The target was the preprotein translocase subunit SecD from Burkholderiales, possibly a single domain of it.

Target sequence: MKAEAVLPDHVNRVEIDGVSIRKGTVAAFLASARVWTDAQAAAHAREEAERDLLDTLPSLRVLGLFDVLEIRDARLRAFVDAH

Starting minibinder: EIIVIKSPKEKLKAKAQLIGEDLVEVRKNNPEELDPVILYGDEEFRKEIEEELAKGKSSDKVIERFFEYVEELAKNQ

This is the structural model for those sequences.
């Protein structure tokens, strides 16, 4: 599930440090992370989740998400750290 | 419409709110999506946040706890 898919058409964004951050971006990351780490997910779903993960990272770093939660899954952690 | 946040204190509040609101929503509606992550902080902080998330009542306390946590991190920078 992407942040865009769950947000109302009129949801505002905030700009922090030159980065536009949409409400729901953390939820989108979590939804994509769940699919990306799911061994039973179809390959195309994991590929889409990977693109969605990458799309959220600049916003999440400005938000400091990884100052308040840690990625438990080792593959996901390595992926996020490399990008 | 984009709202630009420039004040350091308002940045911390916005960060806490954007993270906390989503965590409460995910924990309530799709809790399995939290499986790949662990909340930061020492064991006591993580346990407290997990207890508040499990209640599913309001994001206010979660947001407040995250704001306090990120504010403390900023002071120690």

Every structure here was computed, and every effect on binding was judged from a model's assessment of the interface, with nothing measured.

The first mutant was I5K + I19H. In the binder's first strand, I5 lay against target V14 and made a backbone hydrogen bond with target E15, while I19 in the first helix touched target L65 and V68. The mutant was predicted to bind far worse than the start, which remained the running best. It could not be placed reliably on the target. Polar side chains probably suited these hydrophobic surfaces poorly, though the loss could not be divided between the edits.

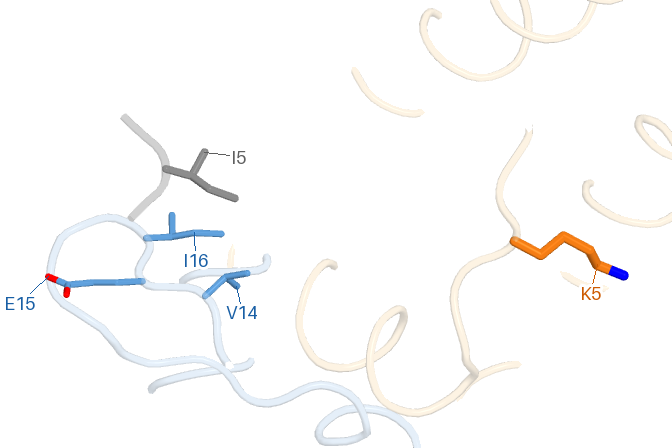
I5K laid onto the earlier design's pose, with the old side chain in gray, the new one in orange and target V14, E15 and I16 in blue. Dashes in these pictures mark polar contacts in a single prediction; a bond that most other predictions lack is treated as absent in the text.

I2Y + V37Y changed a loop residue beside target R13 and a second-strand valine that touched target L30 and L69 and made a backbone hydrogen bond to target R72. Predicted binding was about the same, and the edits were not kept. Y2 stayed against R13. Y37 lost the hydrogen bond but spread across target F29, L30, L69, E70, I71 and L76, while binder L34 and P36 gave up contacts nearby. The gains and losses may have cancelled.

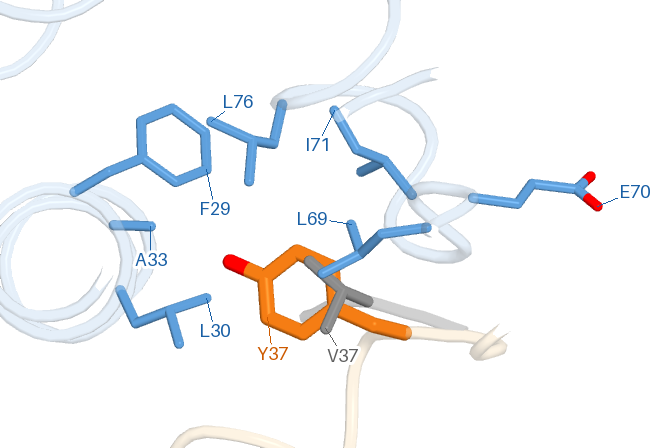
V37Y among target F29, L30, A33, L69, E70, I71 and L76.

In I3F + L23N, the old I3 paired its backbone with target R13 and E15, and L23 in the first helix only grazed target L30. This pair was predicted to bind far worse than the start and was dropped. No dependable binding arrangement emerged, so contacts could not explain the result. A bulky ring may have disturbed the strand pairing, or asparagine may have destabilized the helix.

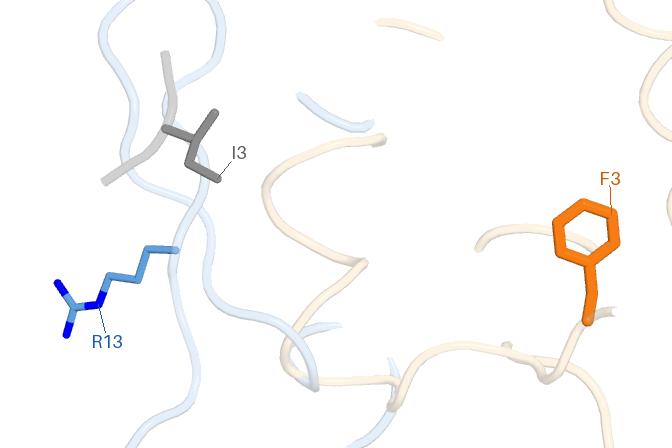
I3F laid onto the earlier design's pose, next to target R13.

K15Y replaced a first-helix lysine that hydrogen-bonded to the backbone of target V62 and leaned on target L63. The mutant was predicted to bind worse, leaving the start in place. Y15 touched target I16 and L63 but made no bond to V62. The flexible lysine probably reached that backbone in a way the rigid ring could not.

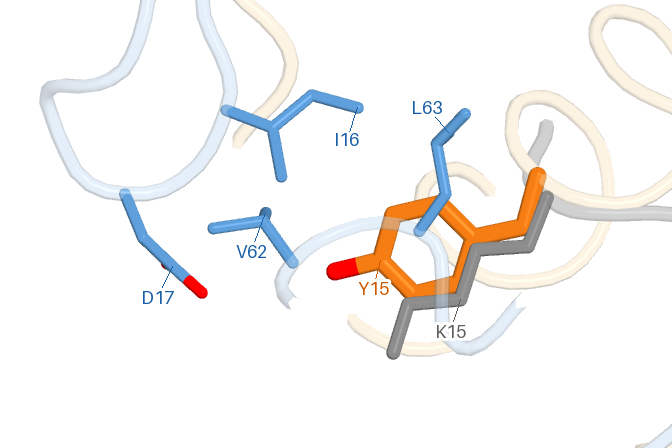
K15Y with target I16, D17, V62 and L63.

E1G + I38R altered the binder's first residue, which brushed target N12 and R13, and a second-strand isoleucine whose backbone paired with target E70. It was predicted to bind better than the start and became the running best. R38 kept the backbone pairing, lay along target E70 and R72, and added a salt bridge to E70, while G1 remained marginal to the interface. Matching the glutamate's charge was the likelier source of the gain, although neither edit was tested alone.

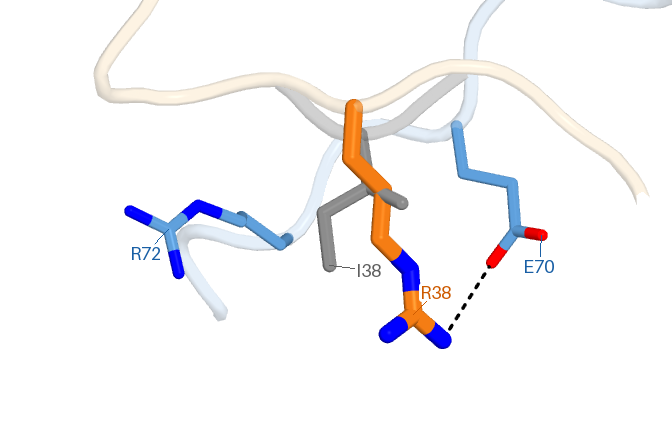
I38R beside target E70 and R72.

D35L + Y40K edited the loops on either side of the second strand. D35 made a backbone hydrogen bond to target R72, and Y40 paired its backbone with target V68 while touching target V68 and E70. The prediction was for better binding, and both edits joined the running best. Those backbone bonds survived. K40 also hydrogen-bonded to the backbone of target F66 and rested against target V68 and L69, and binder E33 gained a salt bridge to target R34. Lysine's reach to a backbone carbonyl may have helped, but a contribution from L35 could not be excluded.

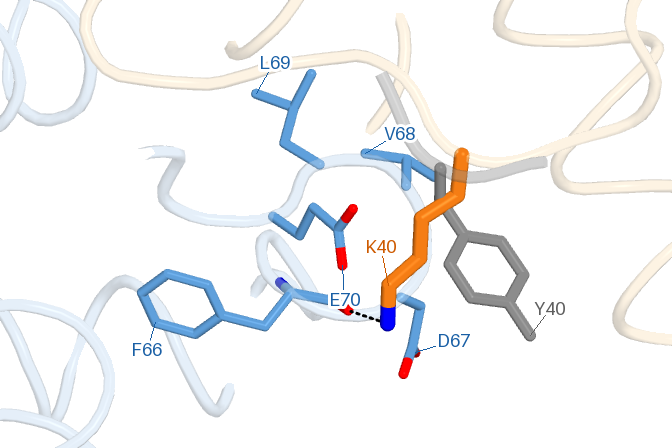
Y40K along target F66, D67, V68, L69 and E70.

V4I + V26Y enlarged two valines, the first against target E15 and the second, in the first helix, against target A27 and L30. Modelled binding hardly changed, so the running best stood. I4 kept the E15 contact, and Y26 met target L30 and A31. Both sites seemed to have room for extra bulk without rewarding it.

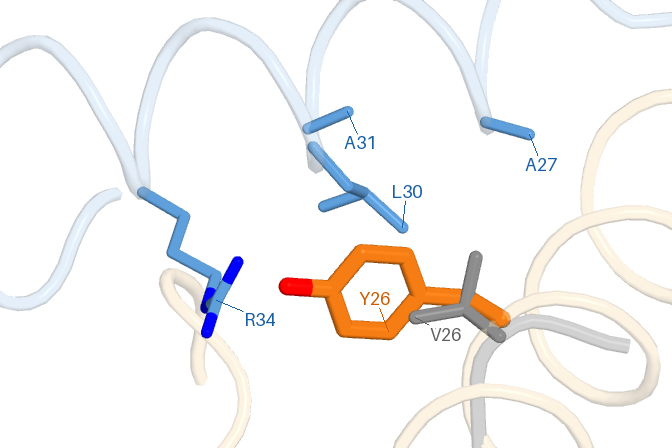
V26Y facing target A27, L30, A31 and R34.

Next came I3G + P36E. I3 touched target V11 and paired with the backbone of target R13 and E15. P36, just before the second strand, sat against target L30 and A33 and paired with the backbone of target R72. The mutant was predicted to bind worse and was set aside. The binder shifted, with E36 forming a salt bridge to R72 but also approaching the like charge of target E70. G3 merely brushed E15, and binder I5 lost its backbone bond to that residue. Glycine may have loosened the first strand, and losing proline's nonpolar contacts could have added to the cost.

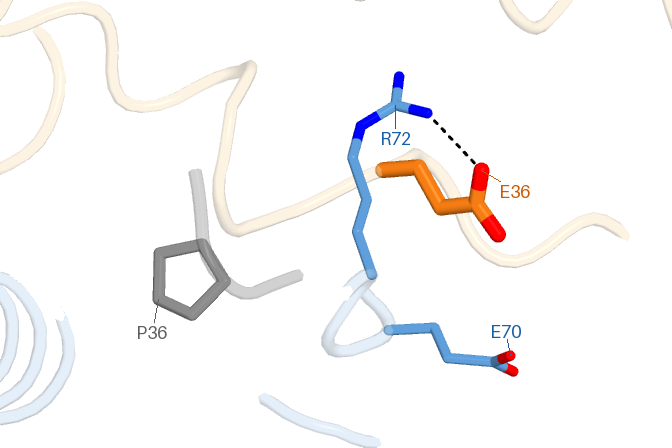
P36E near target E70 and R72, with the old binder laid onto the new pose.

E33A + E64R removed a loop glutamate that formed a salt bridge with target R34 and reversed a third-helix charge that had no lasting contact with the target. The mutant was expected to bind about as well as the running best and was not adopted. A33 only skimmed R34, and R64 made no steady contact either. The salt bridge appeared dispensable, as ion pairs exposed to water often are.

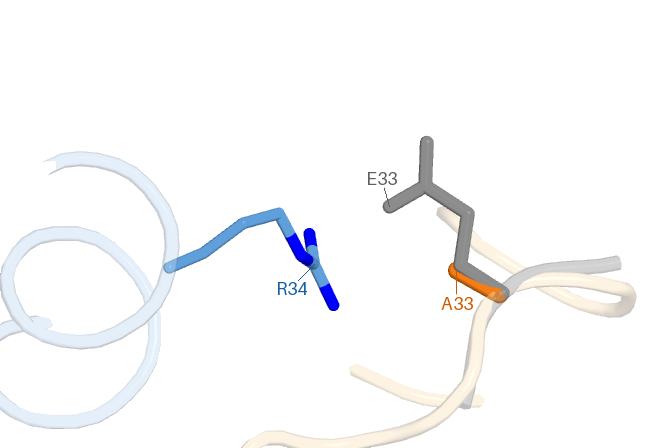
E33A opposite target R34.

Y69A cut back a third-helix tyrosine that rested on target V68. Predicted binding was worse, so the tyrosine stayed. A69 no longer held any contact with the target, and binder I19 lost its own contact with V68. The ring probably helped to complete a hydrophobic cluster around that valine.

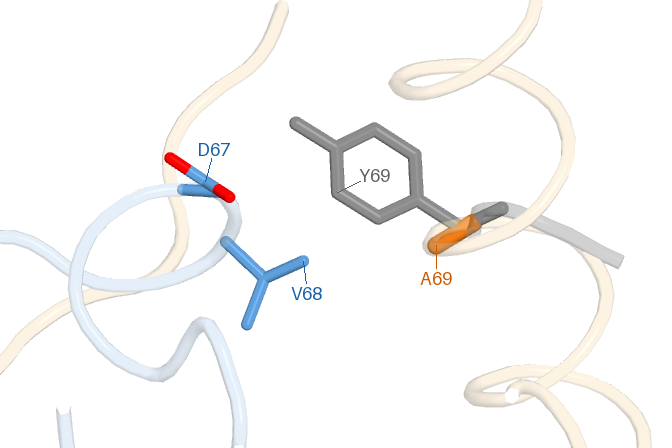
Y69A near target D67 and V68.

K15Y + D22K changed two residues of the first helix. K15 touched target L63, while D22 nestled against target G24, V26 and A27 and hydrogen-bonded to their backbone. This mutant was predicted to bind far worse and was discarded. The model found no trustworthy placement for it. Aspartate suits the start of a helix, where free backbone NH groups need an acceptor, and lysine could not have capped the target's helix in that way. K15Y alone had cost less on the starting design, which pointed toward D22K without isolating it.

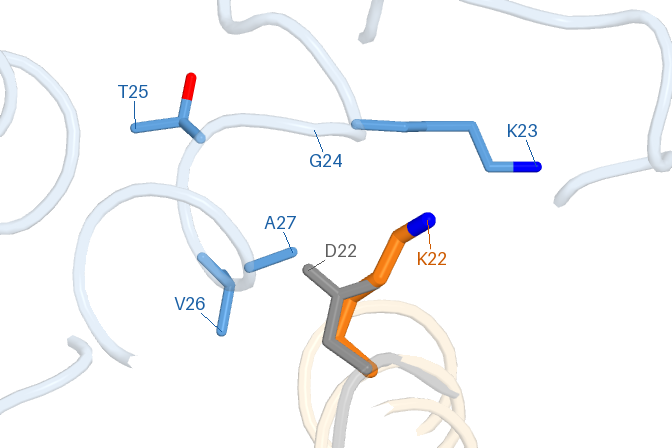
D22K at target K23, G24, T25, V26 and A27.

R38Y replaced the arginine that paired with the backbone of target E70 and formed a salt bridge to its side chain, close to the positive charges of target R72 and R77. With this single edit, the binder was predicted to bind far worse, and R38 was retained. Y38 preserved the backbone pairing, touched E70 and R72, and even hydrogen-bonded to E70. A neutral hydrogen bond was apparently a poor substitute for the salt bridge.

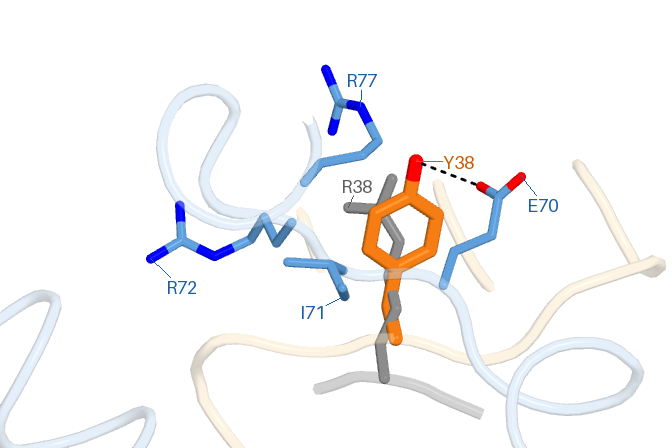
R38Y with target E70, I71, R72 and R77.

V37I + R38Y combined the same replacement of R38 with an edit to its neighbour, which touched target L30, L69, E70 and I71 and made a backbone hydrogen bond to target R72. It was predicted to bind far worse than the running best, and neither edit was kept. I37 reached only L30 and L69, and Y38 had no salt bridge to E70. Since R38Y alone had produced a large loss, the effect of isoleucine remained unclear.

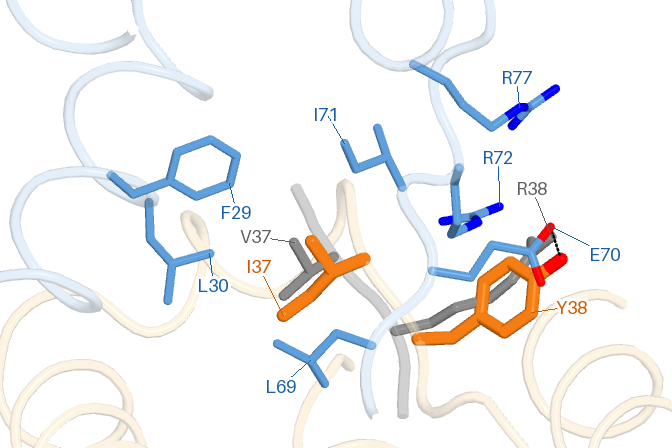
V37I + R38Y among target F29, L30, L69, E70, I71, R72 and R77.

R38P put proline into the second strand in place of the arginine that bridged to target E70. Computed binding was far worse, and the running best was unchanged. P38 still touched target E70 and R72 and kept a backbone bond with E70, but the salt bridge was gone, as was the bond from binder V37 to R72. Loss of the positive charge was the simplest explanation for both proline and tyrosine, and proline may also have strained the strand.

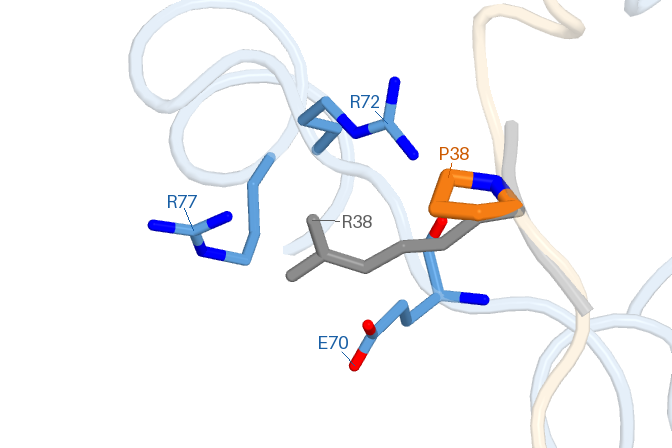
R38P beside target E70, R72 and R77.

D22L + V37M exchanged the aspartate bonded to the backbone of target G24, V26 and A27, along with the valine seated against target L30, L69, E70 and I71. The pair was predicted to bind far worse and went no further. Its position on the target was too uncertain for contacts to be read. Leucine, like lysine, could not accept hydrogen bonds through its side chain, which again suggested that the helix cap mattered, though methionine may have shared the blame.

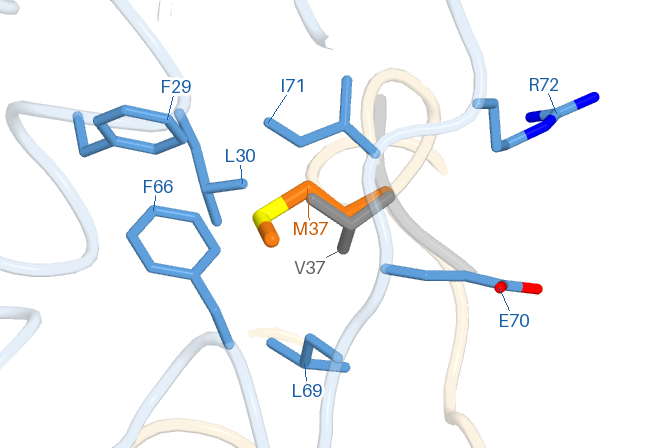
V37M surrounded by target F29, L30, F66, L69, E70, I71 and R72.

L18Y + V37A enlarged a first-helix leucine touching target L7, K23 and L63 and shrank the valine against target L30, L69, E70 and I71. The model predicted worse binding, so both edits were left behind. Y18 ranged over target N12, V14, I21, R22, K23 and L63, whereas A37 held only L69. Binder Q17 also lost its hydrogen bond to the backbone of target L7. Alanine may have left a gap, or the tyrosine may have displaced its neighbours despite its wider reach.

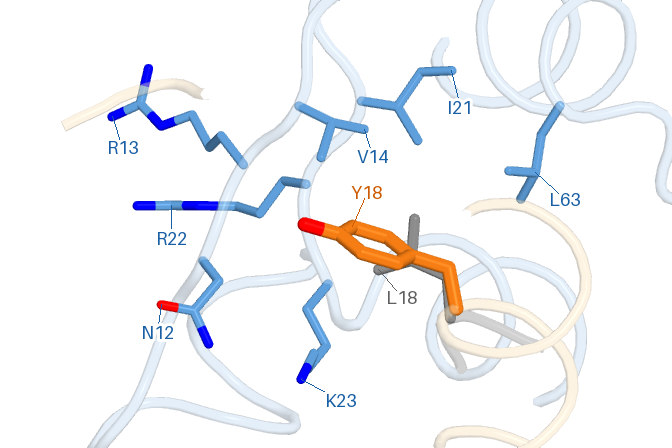
L18Y with target N12, R13, V14, I21, R22, K23 and L63.

In P36L + V37L, the old proline touched target L30 and A33, the old valine touched target L30, L69, E70 and I71, and both made backbone bonds to target R72. The mutant was predicted to bind worse and was not carried forward. L36 kept proline's contacts and added target R34, but L37 lost E70 and the bond to R72. Binder I19 and L23 also came away from target V68 and L69, respectively. The larger side chains may have pushed the first helix off that hydrophobic surface.

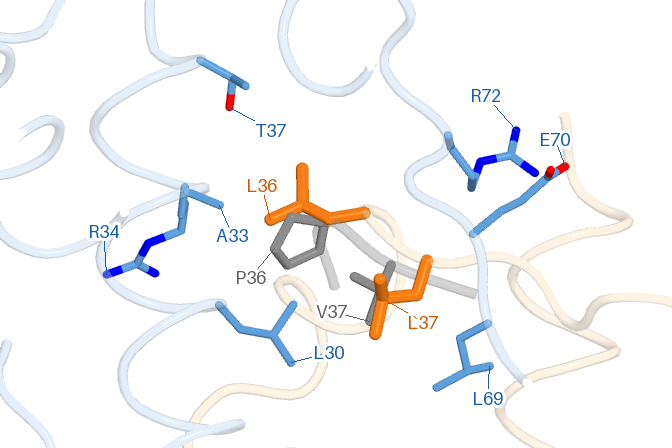
P36L + V37L against target L30, A33, R34, T37, L69, E70 and R72.

V70L lengthened a third-helix valine that only just reached target V68. This mutant was predicted to bind better and took over as the running best. L70 settled against V68, with no other change in contacts. The longer side chain probably filled space beside a target residue already bordered by binder I19, F66 and Y69.

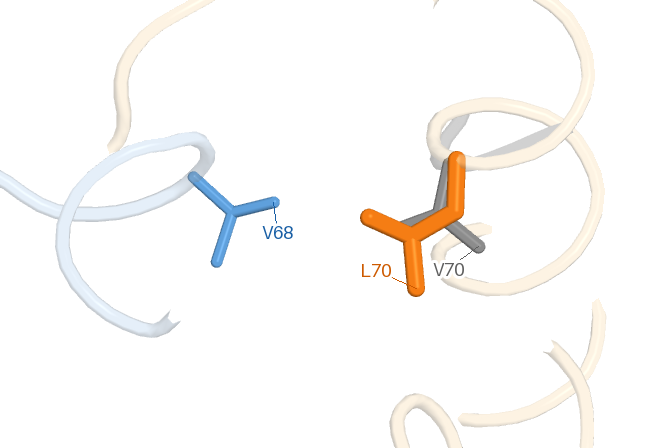
V70L next to target V68.

K11R + F66Y made two conservative changes. K11 in the first helix touched target I16 and formed a salt bridge with target D17, and binder F66 in the third helix lay against target V68. Predicted binding stayed about level, and the running best was kept. R11 preserved the salt bridge and Y66 the contact with V68, although binder L39 and L70 lost contact with target L69 and V68, respectively. The new side chains seemed to do much the same work as the old.

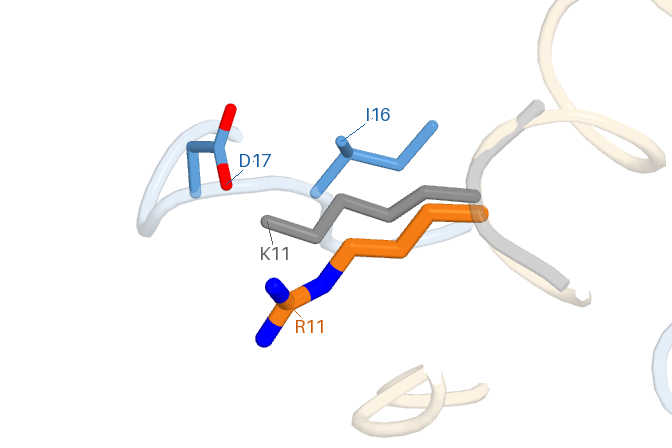
K11R beside target I16 and D17.

The best design overall carried E1G + D35L + I38R + Y40K + V70L. It was predicted to bind far better than the start, and its interface was modelled with confidence.

Final sequence: GIIVIKSPKEKLKAKAQLIGEDLVEVRKNNPEELLPVRLKGDEEFRKEIEEELAKGKSSDKVIERFFEYLEELAKNQ

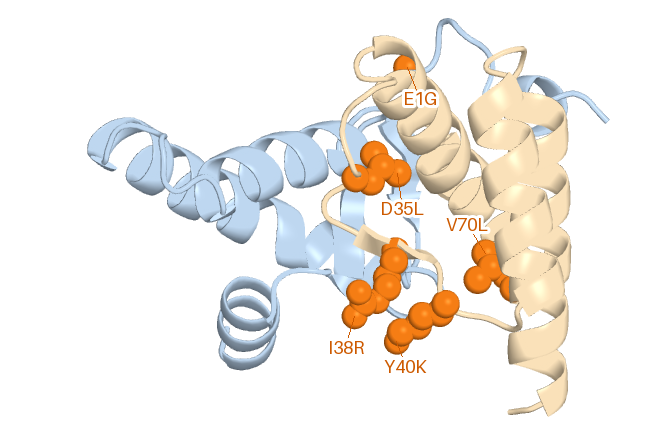
The whole final complex, with the target in pale blue, the binder in pale orange and the side chains that differ from the start as orange spheres.

The predictions favored a binder that paired with two stretches of target backbone. Binder I3 and I5 ran along target R13 to E15, and binder positions 36 to 40 ran along target V68 to R72. Within the second stretch, the clearest preference was for arginine at binder position 38, opposite target E70. Proline at 36 and valine at 37 supplied compact nonpolar contacts, though tyrosine at 37 was tolerated in one pair. Lysine at 40 and leucine at 35 were favored together.

Between those strands, the predictions favored hydrophobic cover for target L65 and V68, supplied by binder I19, F66, Y69 and L70, with single edits supporting the larger side chain at both 69 and 70. They also favored polar groups that met the target's backbone: lysine at binder position 15 for target V62 and, on evidence from paired edits only, aspartate at 22 for target G24, V26 and A27. Binder positions 2, 4, 26, 33 and 64 accepted the changes tried, as did 11 and 66 with similar side chains.

The single edits to avoid were tyrosine or proline at binder position 38, alanine at 69 and tyrosine at 15. Paired edits also warned against replacing binder I3 or D22, making I5 and I19 polar, and putting leucines at 36 and 37. Simply touching more of the target did not ensure better predicted binding, which appeared to depend on keeping the backbone pairing, matching the charge of target E70 and enclosing target V68.